Reading an antibody interface on the thioesterase YbgC

The surface this antibody covers is a patch of beta strands and neighboring loops, rich in charged side chains. It belongs to the acyl-CoA thioesterase YbgC from Planctomycetota.

Target sequence: MALIYEHHLTVPPDAIDGQGHVNNVVYLNWMQDAAVAHSSAQGWTNARYKETGFSWVVRTHTIEYLREAFLNEEITVRTWIANMKKVTSLRRYEIVRDRDEAILAKAATNFAFINRKTAKIMRVPPELINSFEIVPDQT

Starting antibody Fv: VH: EVQLVESGAEVKKPGSSVKVSCKASGGTFEDYGYSWVRQAPGQGLEWMGRINLGENRIRYAQKFQGRVTITADESTSTAYMELSSLRSEDTAVYYCARTAPLKDLLVMDYWGQGTTVTVSS VL: QSALTQPASVSGSLGQSVTISCTGTSSEVSADLYVSWYQQHPGKAPNLMIYDTNRASGVSNRFSGSKSGNTASLTISGLQAEDEADYYCSSIAKHRTFVFGGGTKLTVL

Modelled complex:
């Protein structure tokens, strides 16, 4: 069972800017798509968050752009949870071109956990913690 | 200059495991990936998996997922492939191949001479 | 059903040219087909000959690669006896795996 979730896509025409490569903002969209896909695969769909009254909110994104991507390239977004603390979680990403395994970008998102109704910070419940495996940063 | 030297031929019984080694020389071991490709008698080439010592560590062909383990030892510049729960149809020549991008295409540019594994009762 | 389809065999006479095709037939390979070509003599390991449309280092200019649509082609001109071998195309498949075509036996008459 893989600890790292892989989200696959083909670069579409609408991702390409006037310079002929993928717009940098599109990488962020791919990160969000991968995070949602991973959460859903672990049983935490958008519907389940709504039903339980839980939500994650983004505090920060950090993206390091390493290489450009182009139309029709096959892309893998690798993502994992690096930690889950009392009220926060750190998600990491690698965006990879399949043809040569080049790392196109490395990224991270820091989330805070809230009550959806009150918007107040709350502790991450055990049922959510137990749904994800943690891949800690190497030291 | 680049050389890949594989371990010697093996004869195994069904249900056992085999571990083949591939010692690389003539380059910087950790800069490359190492694939394992097998070829049964009279058959074509079949890619089994790859270890990349850089960013993306290990990838297996779906057919071998759960039976193959690919590892590497940087201190000896050696890649390994272990295949478990052997069956007679696993009788083949097992090649290691260095894997690297050329003009943004991942290729197998240098190959070992192959290790014959025979599975028989 | 292989993701890459090659003819089982082709033949040509000394000094002639032959072309070996490799067709992407599955959604498992990209619509923009990128292949590498490997030559294997009997009892020997494969050798990289072509990557996409470029010759590998040390490969004779009698070997050339081309592609159109979902088909890549290896062309060998001025056939020589030593060209008699099996030829495989290979491509990256989804999930960063490799696939090989079934191989083509070239016979030099």
């Amino acid at each position: 069972m893989a600890l790292i979730y892989e989200h696959h896509l083909t670069v579409p025409p609408d991702a390409i800017d006037g310079q002929g490569h993928v717009n940098n903002v599109v990488y962020l969209n791919w990160m969000q798509d991968a995070a949602v896909a991973h959460s859903s695969a672990q049983g935490w769909t958008n519907a389940r968050y709504k039903e339980t009254g839980f939500s994650w909110v983004v505090r920060t994104h950090t993206i390091e752009y390493l290489r450009e991507a182009f139309l029709n390239e096959e892309i893998t977004v690798r993502t994992w949870i690096a930690n889950m603390k009392k009220v926060t979680s750190l998600r990491r990403y690698e965006i990879v071109r399949d043809r040569d395994e080049a790392i196109l970008a490395k990224a991270a998102t820091n989330f805070a956990f809230i009550n959806r109704k009150t918007a107040k910070i709350m502790r991450v419940p055990p049922e959510l913690i137990n749904s994800f495996e943690i891949v800690p940063d190497q030291t | 200059e680049v050389q890949l030297v594989e371990s010697g031929a093996e004869v195994k019984k069904p249900g056992s495991s085999v571990k083949v080694s591939c010692k690389a020389s003539g380059g910087t071991f950790e800069d490359y990936g190492y694939s394992w490709v097998r070829q049964a008698p009279g058959q074509g080439l079949e890619w089994m998996g790859r270890i990349n010592l850089g960013e993306n560590r290990i990838r297996y062909a779906q057919k071998f997922q759960g039976r193959v383990t690919i590892t590497a030892d940087e201190s000896t510049s050696t890649a390994y492939m272990e295949l478990s729960s052997l069956r007679s149809e696993d009788t083949a020549v097992y090649y290691c191949a260095r894997t690297a991008p050329l003009k943004d295409l991942l290729v197998m540019d240098y190959w070992g001479q192959g290790t014959t594994v025979t599975v028989s009762s | 059903q292989s993701a890459l389809t090659q003819p089982a065999s082709v033949s040509g006479s000394l000094g002639q040219s032959v072309t070996i095709s490799c067709t992407g037939t599955s959604s498992e390979v990209s619509a923009d087909l990128y292949v590498s070509w490997y030559q294997q003599h009997p009892g020997k390991a494969p050798n990289l000959m072509i990557y996409d449309t470029n010759r590998a280092s040390g490969v004779s200019n009698r070997f050339s690669g081309s592609k159109s649509g979902n088909t890549a082609s290896l062309t060998i001109s001025g056939l020589q006896a030593e060209d008699e071998a099996d030829y495989y195309c290979s491509s990256i498949a989804k999930h960063r795996t490799f696939v090989f075509g079934g191989g083509t036996k070239l016979t030099v008459l």

Antibody residues are marked heavy or light and numbered sequentially along each chain. All structures and binding outcomes here come from computation, not experiment. Each variant is built on, and compared with, the best design so far, called the reference.

Heavy Arg57, in CDR-H2, has no stable contact with the target. Does heavy Arg57Phe make binding tighter, looser or the same?

Prediction: Tighter, and this becomes the reference. The ring only grazes target Met1, Glu6 and Glu101, so the benefit may be indirect: heavy Glu55 gains a salt bridge and backbone hydrogen bond to target Arg78, and light Lys94 a hydrogen bond to target Thr10.

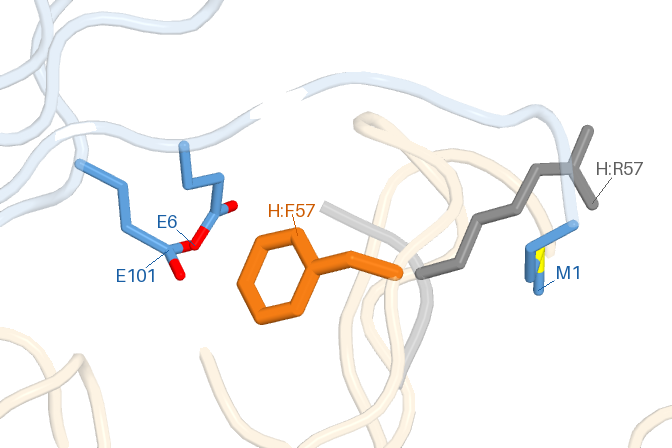
Heavy Arg57Phe, old side chain gray and new orange, with target Met1, Glu6 and Glu101 in blue. Throughout, dashed lines are the polar contacts of just the one model drawn; the description keeps to bonds found in a majority of the models.

Heavy Arg50 forms a salt bridge with target Glu101, while heavy Lys103 brushes target Asp100. Do heavy Arg50Lys and Lys103Arg leave binding better or worse?

Prediction: Far worse, with no reliable bound structure. Both mutations preserve charge, so side-chain shape probably matters, though either could be responsible.

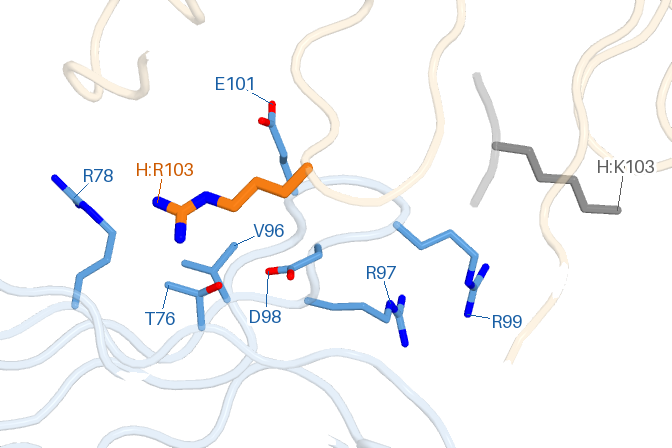
Heavy Lys103Arg, overlaid on the earlier pose, with target Arg97, Asp98, Arg99 and Glu101.

Heavy Pro101 skims target Asp100, and light Ile92 rests against target Asp98 and Arg99. Is the variant with heavy Pro101Tyr and light Ile92Arg a stronger binder?

Prediction: No, much weaker, and the antibody cannot be placed with confidence. Losing proline may loosen CDR-H3, or the new arginine may repel target Arg99.

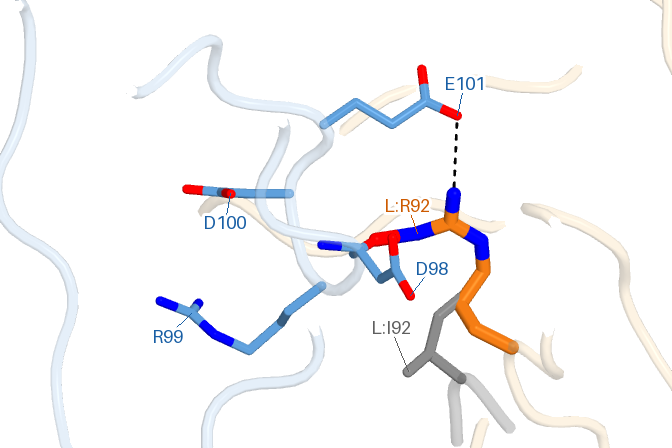
Light Ile92Arg with target Asp98, Arg99, Asp100 and Glu101.

Heavy Asp104 makes a backbone hydrogen bond to target Arg99, which heavy Leu105 also leans on. Say we introduce heavy Asp104Arg and Leu105Glu: gain, loss or no real change?

Prediction: A large loss. No convincing complex emerges, perhaps because the new charges disturb the fit around target Arg99.

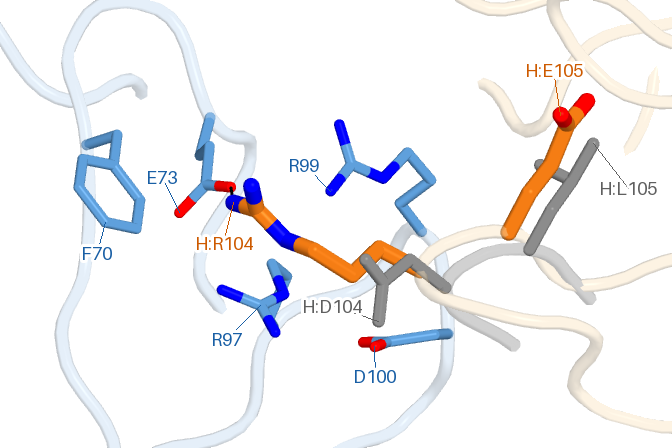
Heavy Asp104Arg and Leu105Glu with target Arg97, Arg99 and Asp100.

Heavy Glu55 pairs with target Arg78 but lies near the acidic target Glu94 and Glu101. Heavy Ile58 touches target Met1, and light Ala31 has no regular partner. What is the verdict on heavy Glu55Arg and Ile58Leu with light Ala31Lys?

Prediction: Tighter, and all three carry forward. Heavy Arg55 keeps the backbone bond to target Arg78, forms a salt bridge with Glu94, hydrogen-bonds to the Glu101 backbone and lies against Ile103. Heavy Leu58 still touches target Met1, and light Lys31 grazes target Asn72. Relief of acid-to-acid repulsion is plausible, but no mutation is tested alone here, and other hydrogen bonds shift too.

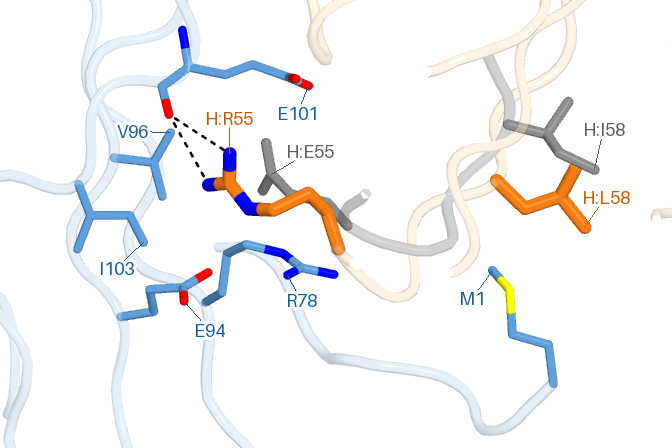
Heavy Glu55Arg and Ile58Leu with target Met1, Arg78, Glu94, Glu101 and Ile103.

Heavy Arg59 has a salt bridge to target Glu6. Does heavy Arg59Leu leave binding better or worse?

Prediction: Neither; binding looks about equal, and the reference stays. The bridge disappears while heavy Phe57 settles against target Glu101, possibly compensating.

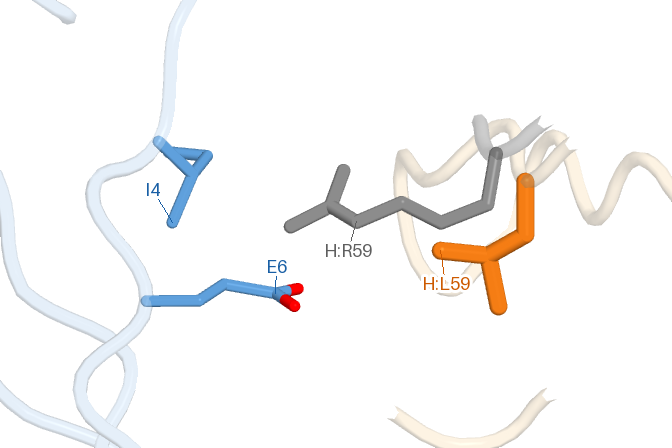
Heavy Arg59Leu with target Ile4 and Glu6.

Heavy Leu53 just reaches target Met1, and light His95 both touches and hydrogen-bonds to target His8. Do heavy Leu53Ile and light His95Pro make a stronger binder?

Prediction: Yes, stronger, giving a new reference. Both positions keep their neighbors, minus the hydrogen bond. Light Lys94 gains a salt bridge with target Glu74, and light Arg96 now meets target His8. Proline may shape CDR-L3 favorably, though the two mutations are not separated.

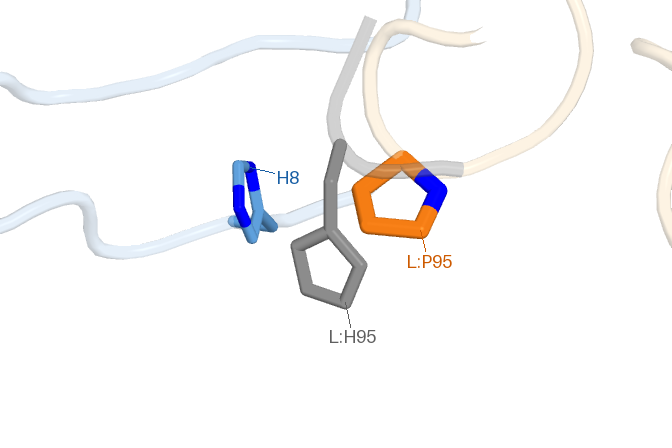
Light His95Pro with target His8.

Heavy Leu106 bonds backbone to backbone with target Arg99 and sits against target Glu101. Say we make heavy Leu106Arg: gain, loss or no real change?

Prediction: A large loss. Arginine keeps those contacts and adds a salt bridge to target Glu101, while heavy Pro101 loses its contact with target Asp100. The contacts do not readily explain so steep a drop.

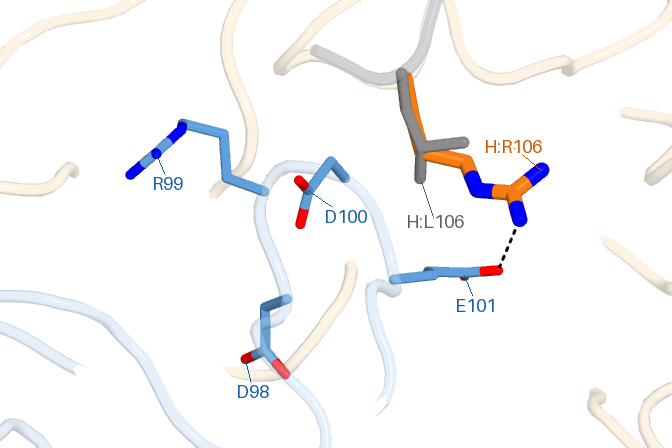
Heavy Leu106Arg with target Arg99, Asp100 and Glu101.

Heavy Pro101 rests on target Asp100, and light Lys94 pairs with target Glu74. With heavy Pro101Lys and light Lys94Tyr, is binding tighter, looser or the same?

Prediction: Far looser, with no dependable binding arrangement. Losing the rigid proline, the salt bridge or both could be the cause.

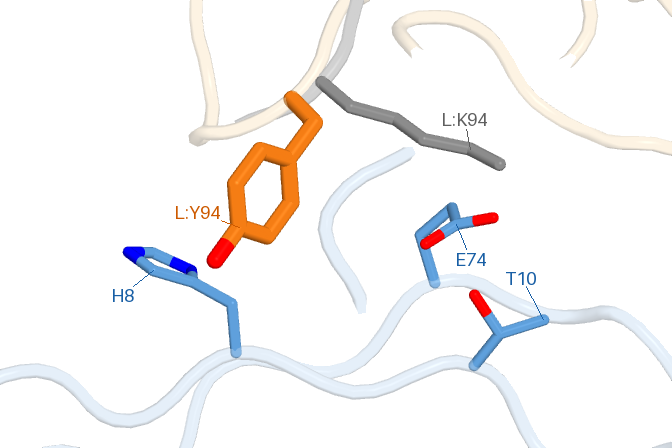
Light Lys94Tyr with target His8, Thr10 and Glu74.

Heavy Leu106Phe puts an aromatic ring where leucine meets target Arg99 and Glu101. Is binding better or worse?

Prediction: Far worse. The backbone bond survives and the ring contacts target Asp100 and Glu101, leaving no obvious culprit. Since arginine also fares badly, the site may suit leucine's smaller size.

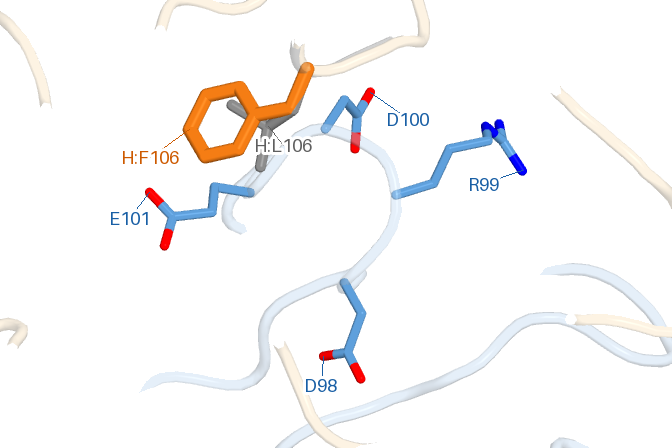
Heavy Leu106Phe with target Arg99, Asp100 and Glu101.

Heavy Arg55 contacts target Arg78 and Ile103, while light Arg96 forms salt bridges with target Glu6, Asp98 and Glu101. Is the variant with heavy Arg55Ser and light Arg96Ser a stronger binder?

Prediction: No, much weaker. Heavy Ser55 makes no lasting contact, and light Ser96 hydrogen-bonds to target Thr76 and Asp98. Short, neutral serines probably cannot replace the arginines' reach and charge.

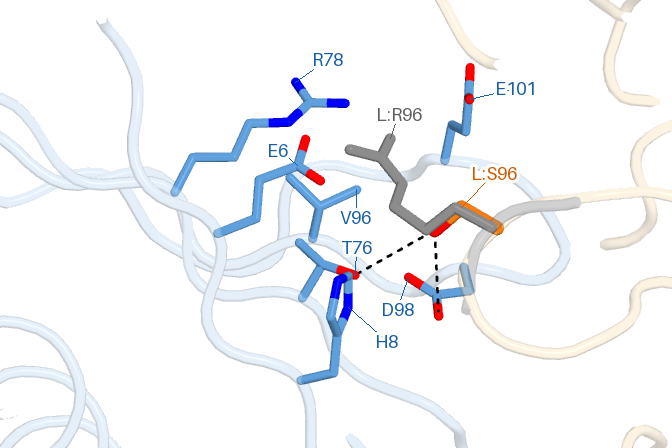
Light Arg96Ser with target Glu6, Thr76, Asp98 and Glu101.

Suppose those same arginines change through heavy Arg55Leu and light Arg96Gly. Gain, loss or no real change?

Prediction: A large loss. Heavy Leu55 retains contact with target Arg78 and Ile103, but light Gly96 offers only a backbone bond to target Asp98. That suggests, without isolating it, that the missing salt bridges are costly.

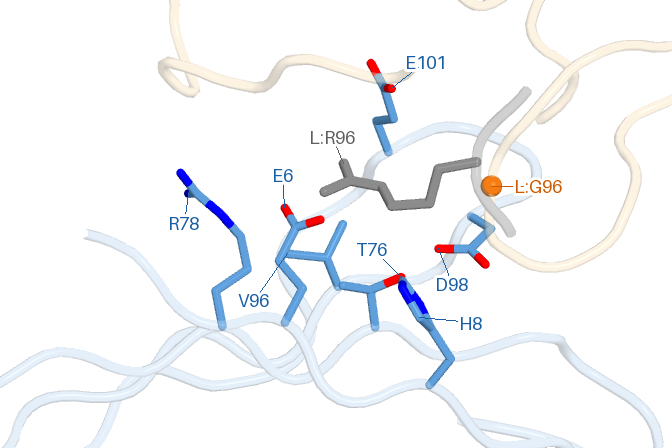
Light Arg96Gly with target Glu6, Asp98 and Glu101.

Light Lys31 only brushes target Asn72. What is the verdict on light Lys31Ala, which restores the starting residue?

Prediction: About the same, so the reference keeps lysine. Alanine makes equally faint contact, suggesting that the earlier three-mutation gain comes from the heavy chain.

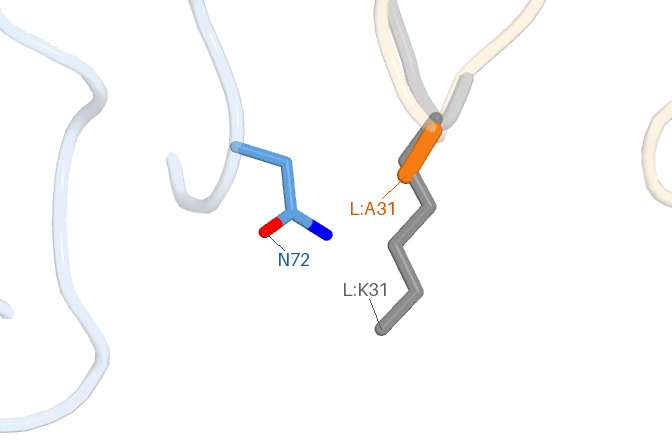
Light Lys31Ala with target Asn72.

Heavy Asn52 skims target Met1 and Glu101, heavy Asn56 touches target Met1 and makes a backbone bond to Arg78, and light Lys94 pairs with target Glu74. Do heavy Asn52Met, heavy Asn56Leu and light Lys94Tyr leave binding better or worse?

Prediction: Far worse. Both heavy positions lose their contacts, and heavy Arg55 loses its bond to target Arg78. Light Tyr94 rests on target His8 instead of Glu74. Lost polar contacts in either loop could account for it.

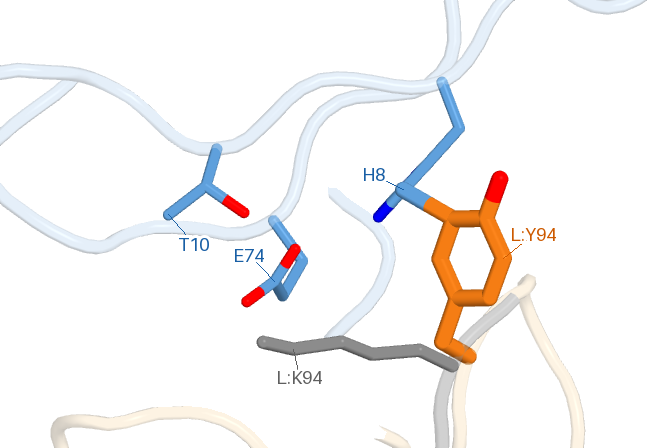
Light Lys94Tyr with target His8, Thr10 and Glu74.

The best design overall, predicted to bind far better than the start, carries heavy Leu53Ile, Glu55Arg, Arg57Phe and Ile58Leu, plus light Ala31Lys and His95Pro.

Final sequence: VH: EVQLVESGAEVKKPGSSVKVSCKASGGTFEDYGYSWVRQAPGQGLEWMGRINIGRNFLRYAQKFQGRVTITADESTSTAYMELSSLRSEDTAVYYCARTAPLKDLLVMDYWGQGTTVTVSS VL: QSALTQPASVSGSLGQSVTISCTGTSSEVSKDLYVSWYQQHPGKAPNLMIYDTNRASGVSNRFSGSKSGNTASLTISGLQAEDEADYYCSSIAKPRTFVFGGGTKLTVL

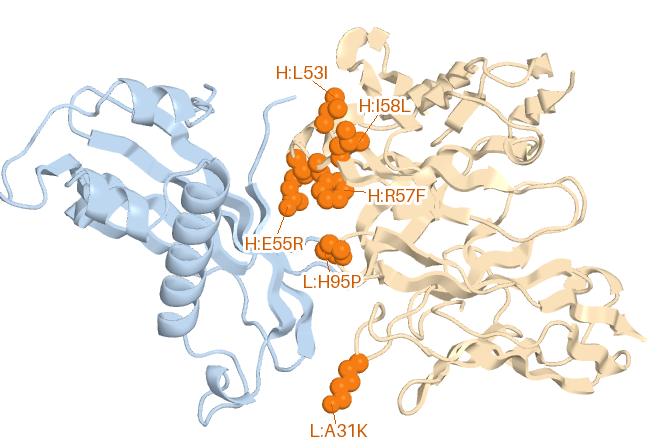
The final complex, target pale blue and antibody pale orange, with side chains that differ from the start as orange spheres.

The predictions favor positive side chains facing the target's acids: light Arg96 at Glu6, Asp98 and Glu101, heavy Arg50 at Glu101, and light Lys94 at Glu74. Around target Arg99 and its neighbors, they favor keeping heavy Pro101, Asp104 and Leu106 and light Tyr34 and Ile92. In CDR-H2, they favor aromatic heavy Phe57 and backbone bonds from heavy Arg55 and Asn56 to target Arg78. Many of these preferences rest on combined mutations or modelled contacts alone. Heavy 59 and light 31 look tolerant. The changes to avoid appear to be enlarging heavy Leu106 and removing the charge at light 94 or 96.